The target was a PadR family transcriptional regulator from Nostocaceae, possibly a single domain of the full protein. Its site combined a helical surface with a loop and adjoining strands rich in arginine. The binder was a 117-residue nanobody (VHH), numbered sequentially rather than by an antibody scheme.

Target sequence: MAKHQFLLSSLEQDLLTLLRSHNGFYGLEILNVINQVRSKYKIKLLTCGSLYTTLGRMETQNFITSISSKTEKTPRRRYYTISQSGEEALKLIEEYRDRLASWSK

Starting nanobody: QVQLQESGGGLVQPGGSLRLSCAASGSISLLEDMGWYRQAPGKQRELVAAIDIRGDIDYADSVKGRFTISRDNAKNTVYLQMNSLKPEDTAVYYCTAVDASTGSDYWGQGTQVTVSS

Structure prediction before any mutation:
């Protein structure tokens, strides 16, 4: 197994954290939730373009999956969910941080 | 606000071809999905083809192999190449788009396509 994904960016970790706790999200919902939290901490807001670029990369890396809504009446929407590989990547990051926090001299 | 303007409709004989274009203008952030719907007199509006920002394409079964959808993301424009046209393709064709930043659906005013000898 390759382990090249231990170095997730801050945004990638936020996205996996959000999607692990919720059923599939529509992209606008993701943007709104993250920016509501960022605003409370006065962190620079996430742009729509940056979000979609990161979602695309994470799907290519198989950390998330998506399905498109199919409706005859309205334009399509795309919903994102965390994959098993995404859950495992996040757990490895959490284990790494736990090992650092528990280190003693 | 986003405005959609269709062009390229008209009258054509059976077996002919038309190319529809739809350009988006106004306050555009990112258009996630773009597509074409059609409505013939007395019928419900139906999907013809859709293409999203990633290039994921859907076609209605009735047009598969005859119609080709494409988009130019830099121009916020979607195209529909319609070949081997049949009288059953006669309808008003509507362009659609989804603005990713607002979640709003946008629809054009429609362009008439008539296939008749």
């Amino acid at each position: 197994m390759a382990k090249h994904q231990f170095l997730l960016s801050s945004l990638e970790q936020d996205l996996l954290t959000l999607l692990r706790s919720h059923n599939g999200f529509y992209g606008l919902e993701i943007l709104n939730v993250i920016n509501q939290v960022r605003s409370k901490y006065k962190i620079k807001l996430l742009t729509c373009g940056s979000l979609y670029t990161t979602l695309g990369r994470m799907e290519t890396q198989n950390f998330i999956t998506s399905i498109s809504s199919k409706t005859e009446k309205t334009p399509r929407r795309r919903y994102y969910t965390i994959s098993q590989s995404g859950e495992e990547a996040l757990k490895l990051i959490e284990e790494y941080r736990d090992r650092l926090a528990s280190w003693s001299k | 606000q986003v405005q959609l303007q269709e062009s390229g409709g008209g009258l054509v004989q059976p077996g002919g071809s038309l190319r529809l274009s739809c350009a988006a203008s106004g306050s555009i952030s990112l258009l996630e999905d773009m597509g074409w719907y059609r409505q013939a007199p007395g019928k419900q509006r139906e999907l013809v083809a859709a293409i999203d920002i990633r290039g994921d394409i859907d076609y209605a079964d009735s047009v598969k192999g005859r119609f080709t959808i494409s988009r130019d993301n830099a121009k916020n424009t979607v195209y529909l190449q319609m070949n081997s046209l049949k009288p059953e393709d006669t309808a008003v064709y509507y362009c659609t788009a989804v603005d990713a930043s607002t979640g709003s659906d946008y629809w054009g005013q429609g362009t008439q396509v008539t296939v008749s000898s």

In the starting model, acidic residues from all three complementarity-determining regions (CDRs) faced target Arg76, Arg77 and Arg78, while CDR1 and CDR3 also met target Tyr52. Each step made one change to the template, the best design up to that point. All structures and effects came from computational assessment of the interface, and none was measured experimentally.

The first step, p.Asp33Tyr in CDR1, was predicted to weaken binding greatly. Asp33 had lain against target Arg76 and formed a salt bridge with it, whereas the variant could not be placed reliably on the target. Lost charge, added bulk or both may have been responsible.

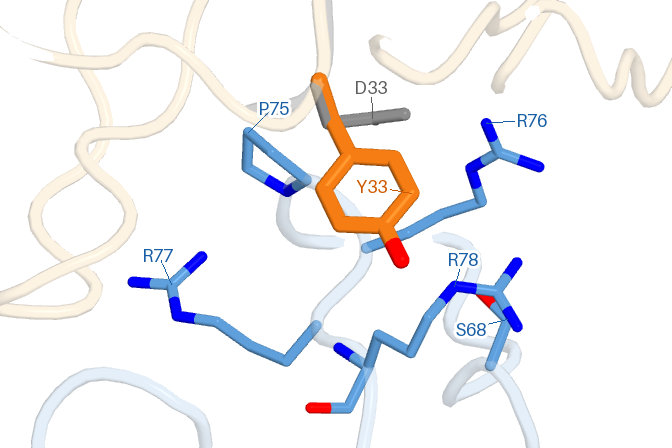
The p.Asp33Tyr variant laid onto the template's pose, with the old side chain in gray, the new one in orange and target residues, including Pro75, Arg76, Arg77 and Arg78, in blue. Each close-up shows one of several predicted models, with close polar atoms joined by dashes; some don't hold up in repeat predictions, and the text doesn't count them.

With p.Ala50Asn in CDR2, predicted affinity was far lower. The methyl group of Ala50 had rested against target Arg76, and the variant's binding orientation was uncertain. A larger, polar side chain may not have fitted beside that arginine.

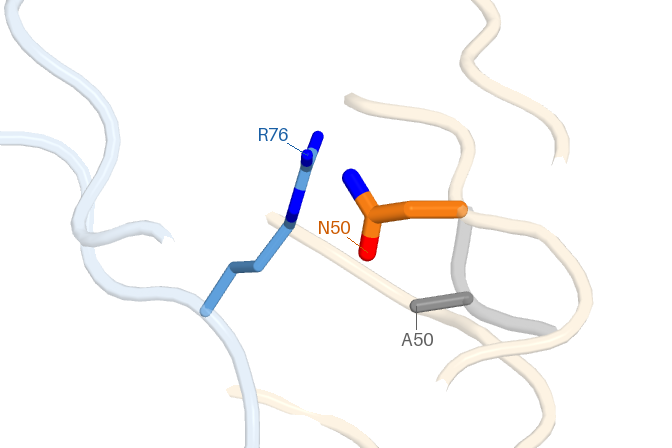
Close-up of p.Ala50Asn with target Arg76.

The CDR3 change p.Ala100Asp was predicted to diminish binding sharply. Ala100 had sat against target Tyr52, and no dependable model of the new complex emerged. A carboxylate is costly to withdraw from water and probably suited this aromatic surface poorly.

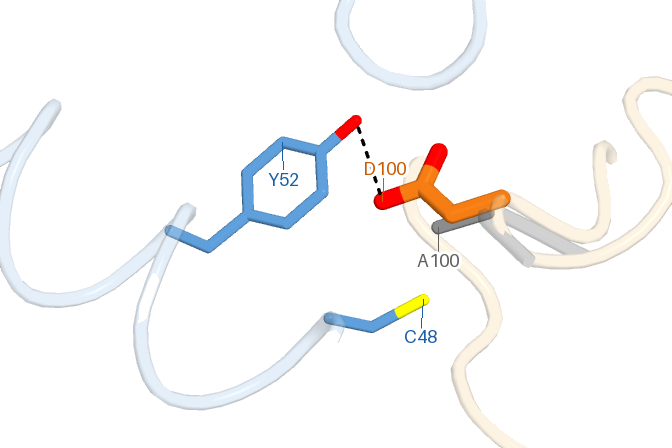
The p.Ala100Asp change beside target Cys48 and Tyr52.

A nanobody carrying p.Thr96Tyr, at the base of CDR3, was predicted to bind worse. Tyrosine touched target Pro75 as threonine had, and binder Asp58 gained a salt bridge to target Lys70. These contacts did not explain the decline.

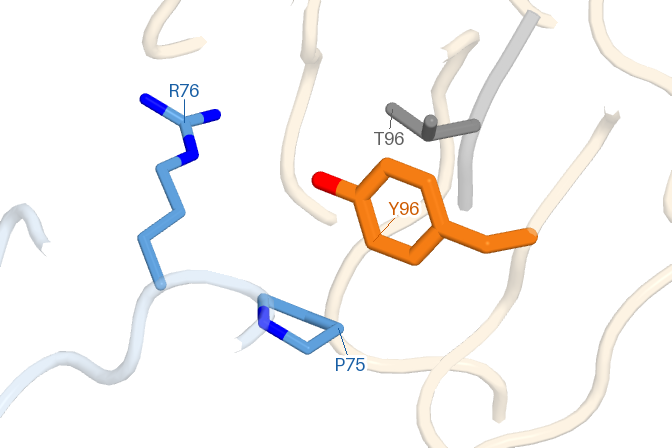
Target Pro75 and Arg76 near p.Thr96Tyr.

In CDR1, p.Glu32Trp was predicted to weaken binding severely. Glu32 had both leaned on target Tyr52 and hydrogen-bonded to it, but the variant could not be positioned with confidence. A bulky indole cannot accept hydrogen bonds as a carboxylate does, which may have mattered here.

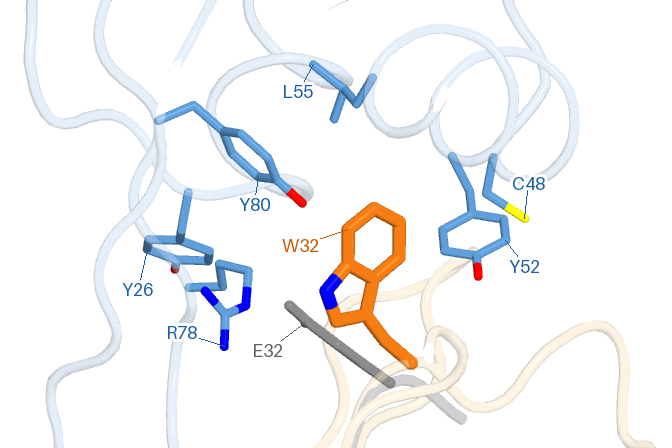
Close-up of p.Glu32Trp among target residues including Tyr26, Tyr52, Arg78 and Tyr80.

Predicted affinity was much lower after p.Asp58Asn in CDR2. Asp58 had formed a salt bridge with target Arg76, and the variant's placement was unreliable. Because asparagine is nearly the same size as aspartate, the result suggested that charge mattered at this position in this template.

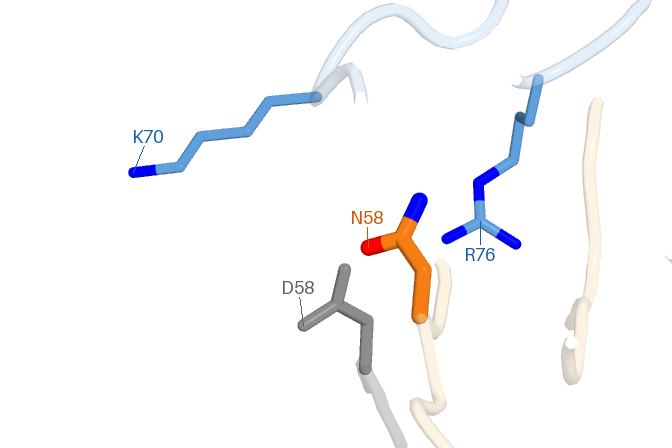
The p.Asp58Asn change with target Lys70 and Arg76.

The CDR3 change p.Ser104Lys was predicted to strengthen binding and was carried into the template. Neither serine nor lysine made a persistent contact with the target, although binder framework residue Leu47 gained a main-chain hydrogen bond to the backbone of target Glu72. The benefit may have been indirect, perhaps through loop conformation, but the contacts did not establish a mechanism.

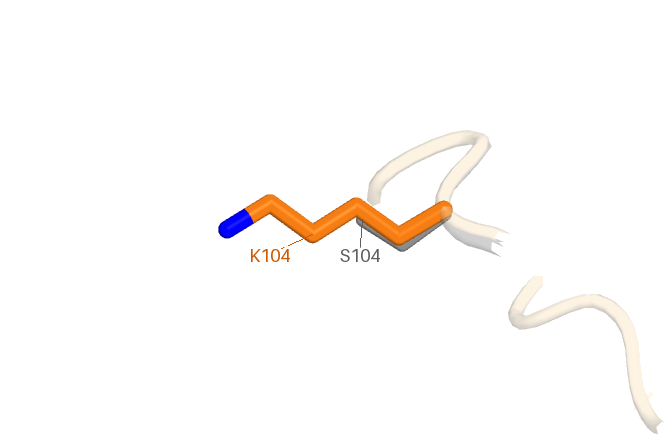
Close-up of p.Ser104Lys, with no target residue near enough to be drawn.

On the Lys104 template, p.Ala100Trp was predicted to diminish binding greatly. Where alanine had met only target Tyr52, tryptophan also reached Gly27, Cys48, Leu51 and Leu55, and binder Ile53 came against Tyr52. However, binder Glu32 lost a hydrogen bond to target Tyr26, Asp58 its salt bridge to target Arg76, and Val98 its contact with target Arg77. The large ring apparently gained local packing at the expense of the wider fit.

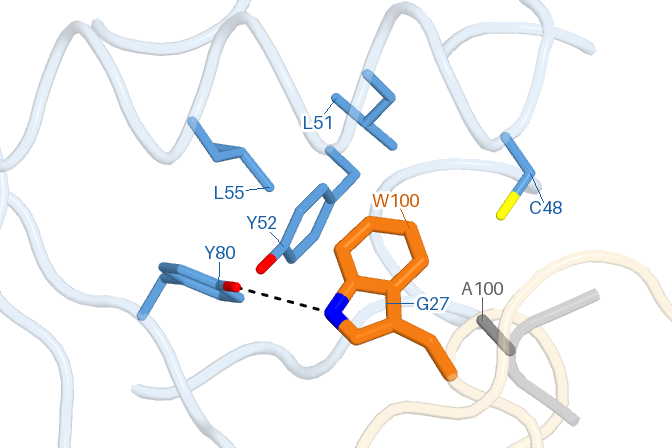
The p.Ala100Trp change amid target Gly27, Cys48, Leu51, Tyr52, Leu55 and Tyr80.

With p.Thr102Val in CDR3, predicted affinity was lower. Threonine had only grazed target Leu28, and valine made similarly faint contact with target Tyr26. Elsewhere, binder Asp33 lost a hydrogen bond to the backbone of target Arg76, so removing the hydroxyl may have altered how the loops settled.

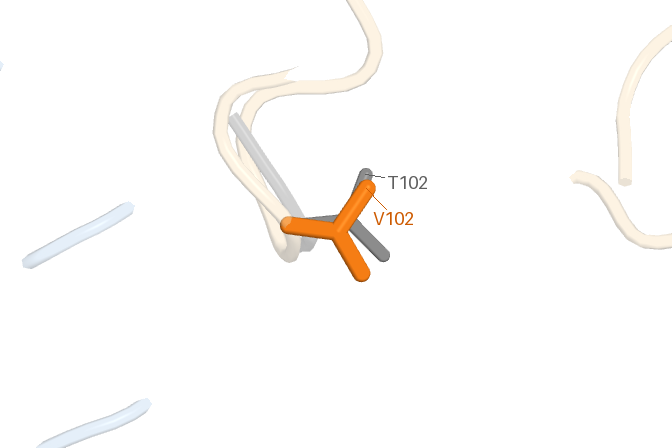
The p.Thr102Val change, with the old binder laid onto the new pose and no target residue close enough to be drawn.

The next step, p.Asp52Asn in CDR2, was predicted to weaken binding substantially. The salt bridge from Asp52 to target Arg78 gave way to glancing contacts with Arg76 and Arg78. Hydrogen bonds from binder Glu32, Asp33 and Leu47 to target Tyr26, Arg76 and Glu72, respectively, also disappeared. Such broad losses from so conservative a change suggested that the charge helped anchor the interface.

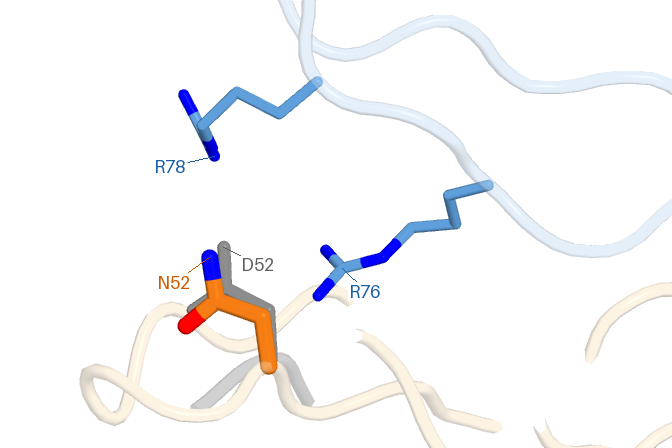
Target Arg76 and Arg78 beside p.Asp52Asn.

The p.Glu32Gly variant was predicted to bind far worse. In the template, Glu32 hydrogen-bonded to target Tyr26 and Tyr52 and lay against the latter; with glycine, no trustworthy arrangement was found. Together with the tryptophan result, this pointed to a need for glutamate's polar end, although added flexibility may also have contributed.

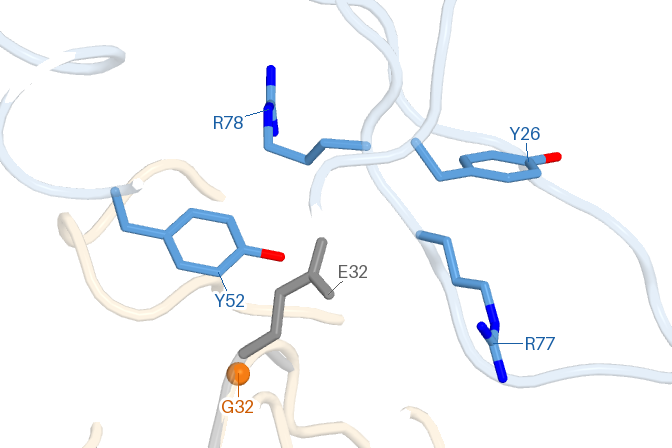
Close-up of p.Glu32Gly with target Tyr26, Tyr52, Arg77 and Arg78.

In CDR2, p.Arg54Phe was predicted to boost binding, and it joined Lys104 in the template. Arg54 had formed a salt bridge with target Glu59 but stood close to the like charge of target Arg78. Phenylalanine instead nestled against target Tyr52, Gly56 and Arg78. Aromatic packing and relief of repulsion probably outweighed the loss of both the Glu59 bridge and that between binder Asp58 and target Arg76.

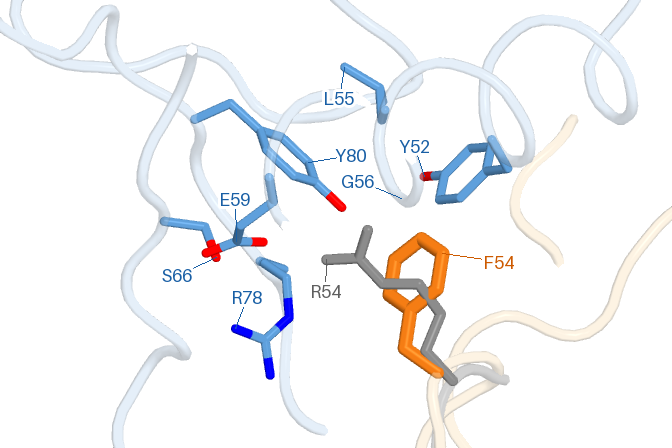
The p.Arg54Phe change among target residues including Tyr52, Gly56, Glu59 and Arg78.

Relative to this new template, predicted affinity was far lower with p.Asp33Arg. Asp33 had held target Arg76 through packing, a salt bridge and a hydrogen bond to its backbone, while the variant had no reliable orientation. As with tyrosine, the small acidic partner was gone, and a positive charge probably added repulsion.

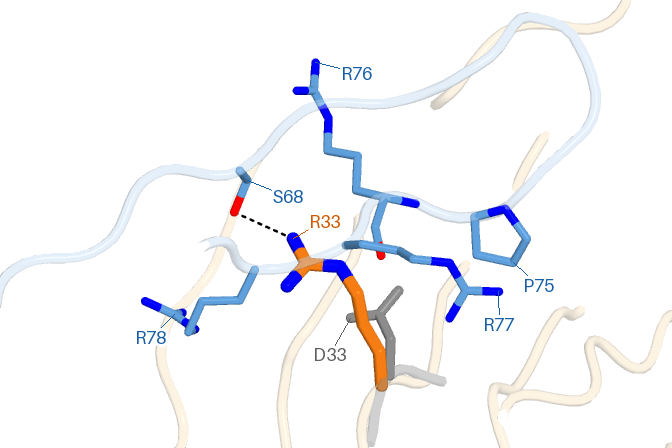
Close-up of p.Asp33Arg with target Ser68, Pro75, Arg76, Arg77 and Arg78.

The CDR3 change p.Asp105Leu was predicted to diminish binding heavily. Aspartate had touched target Pro75 and paired with Arg77, whereas leucine kept no lasting contact. Binder Asp56 gained a hydrogen bond to target Ser68, but Glu32 parted from target Tyr26 and framework Tyr37 from target Lys73. The charge pair had probably helped hold CDR3 in place.

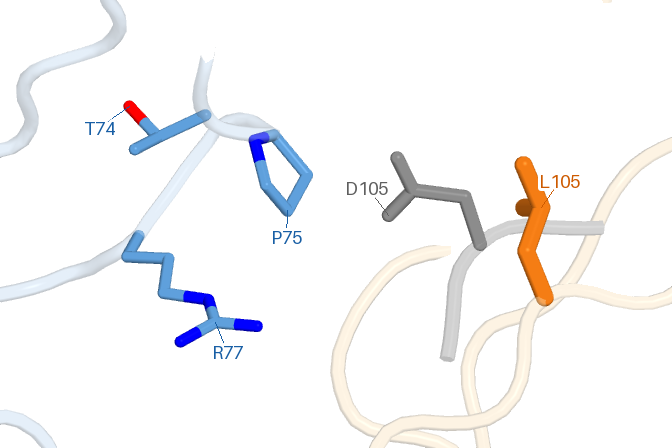
Target Thr74, Pro75 and Arg77 around p.Asp105Leu.

With p.Asp52Trp, the nanobody was predicted to bind much worse. The change removed the carboxylate that had paired with target Arg78, and the complex could not be modelled with confidence. Since the similarly sized asparagine had also fared badly, lost charge was the simplest shared explanation, with bulk a possible further cost.

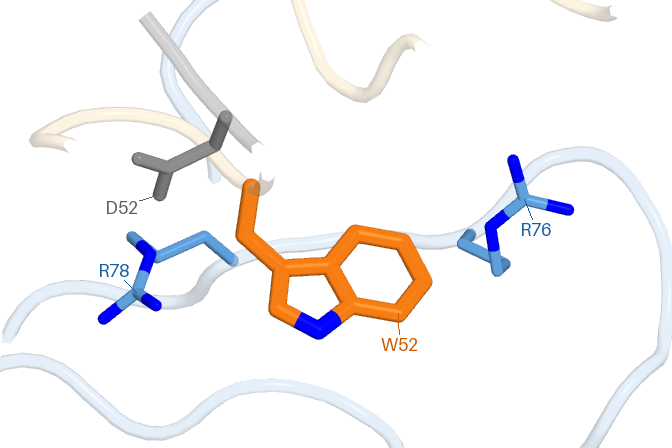
The p.Asp52Trp change with target Arg76 and Arg78.

Introducing p.Leu30Pro into CDR1 was predicted to weaken binding. Leucine had spanned target Cys48 and Tyr52, but proline retained only Cys48. A new hydrogen bond from binder Glu32 to the backbone of target Arg78 apparently did not compensate for the shorter hydrophobic reach or the more constrained loop.

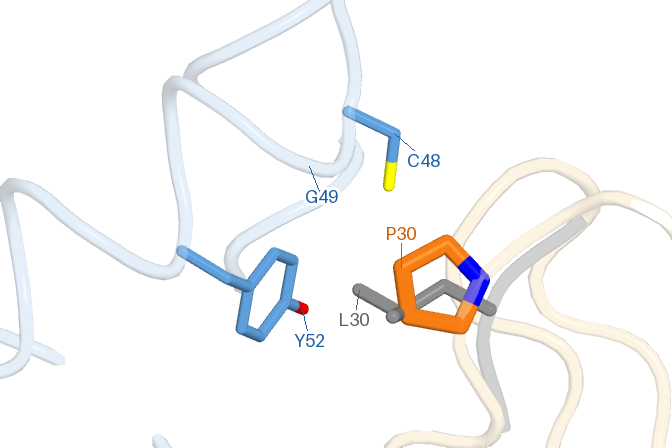
Close-up of p.Leu30Pro beside target Cys48, Gly49 and Tyr52.

Predicted affinity was far lower after p.Phe54Ser. The ring's contacts with target Tyr52, Gly56 and Arg78 shrank to a light touch on Arg78. Serine, like phenylalanine, placed no positive charge near that arginine, so the comparison suggested that the ring's packing was valuable in itself.

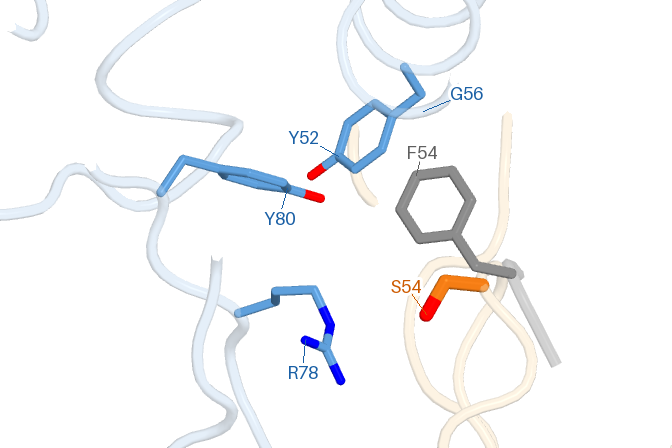
The p.Phe54Ser change with target Tyr52, Gly56, Arg78 and Tyr80.

The CDR2 change p.Ile57Pro was predicted to diminish binding. Both residues merely brushed target Arg76, but the backbone hydrogen bond between binder Leu47 and target Glu72 was lost. Proline may have distorted the main chain next to binder Asp56, which engaged the target's arginines.

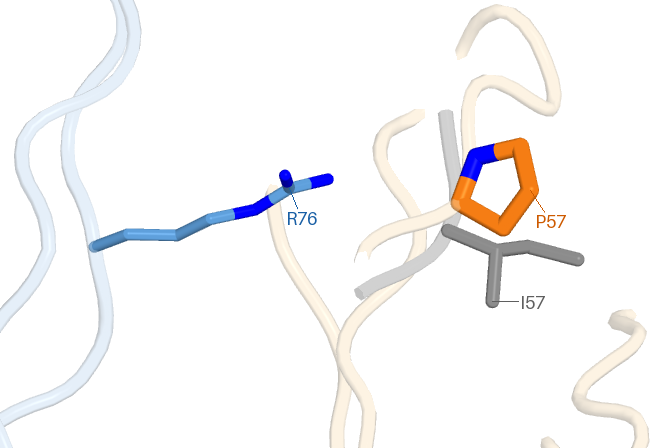
Target Arg76 near p.Ile57Pro.

A variant with p.Ser101Leu in CDR3 was predicted to bind worse. Leucine lay against target Cys48 just as serine had, finding no new partner, while binder Leu47 again lost its backbone bond to target Glu72. The local contacts offered no clear cause, though the added bulk may have shifted the nanobody.

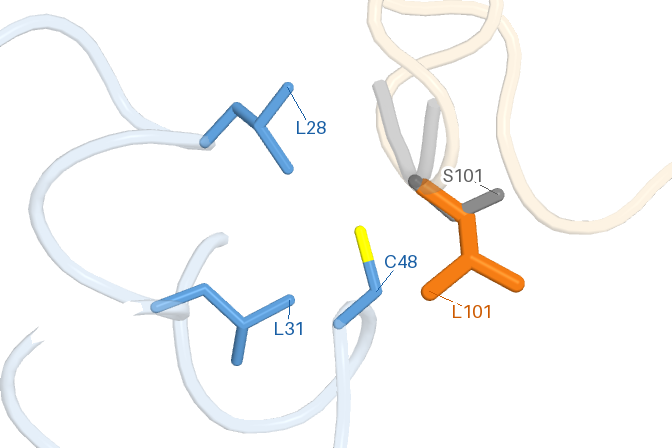
Close-up of p.Ser101Leu with target Leu28, Leu31 and Cys48.

The best design overall was p.Arg54Phe/p.Ser104Lys. It was predicted to bind far better than the starting nanobody, and its interface was modelled with moderate confidence.

Final nanobody: QVQLQESGGGLVQPGGSLRLSCAASGSISLLEDMGWYRQAPGKQRELVAAIDIFGDIDYADSVKGRFTISRDNAKNTVYLQMNSLKPEDTAVYYCTAVDASTGKDYWGQGTQVTVSS

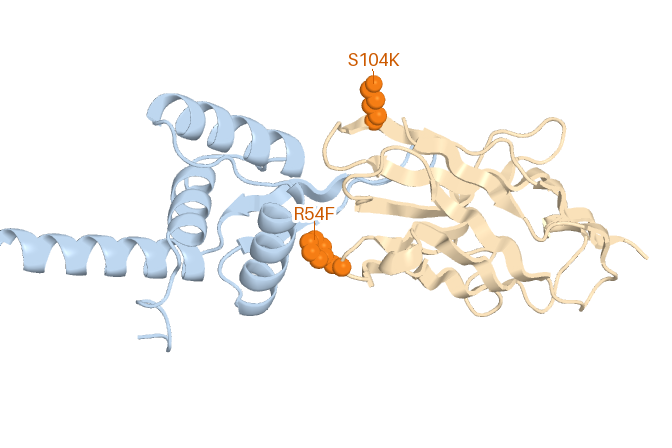
The whole final complex, with the target in pale blue, the binder in pale orange and the side chains of p.Arg54Phe/p.Ser104Lys as orange spheres.

Taken together, the predictions favored a binder that met the target's arginines with acidic side chains: Asp33 for target Arg76, Asp52 for Arg78 and Asp105 for Arg77. Binder Asp56 bridged target Arg76 and Arg78 but was never varied. Aspartate was also preferred at binder position 58 in the starting design, although its salt bridge was absent from the final model. Along the same target loop, binder Thr96, Val98 and Trp107 surrounded Pro75, while framework Tyr37, Gln44 and Leu47 hydrogen-bonded to the stretch from Glu72 to Thr74.

Around target Tyr52, the predictions favored an aromatic ring at binder position 54, a hydrophobic leucine at 30, a hydrogen-bonding glutamate at 32 and a small alanine at 100. Lysine was preferred to serine at 104 without any steady contact. The changes to avoid were neutralizing or reversing the interface acids, enlarging the small residues at 50, 96, 100 and 101, exchanging Thr102 for valine, and placing proline at 30 or 57. Added packing raised predicted affinity only where the surrounding polar network remained largely intact.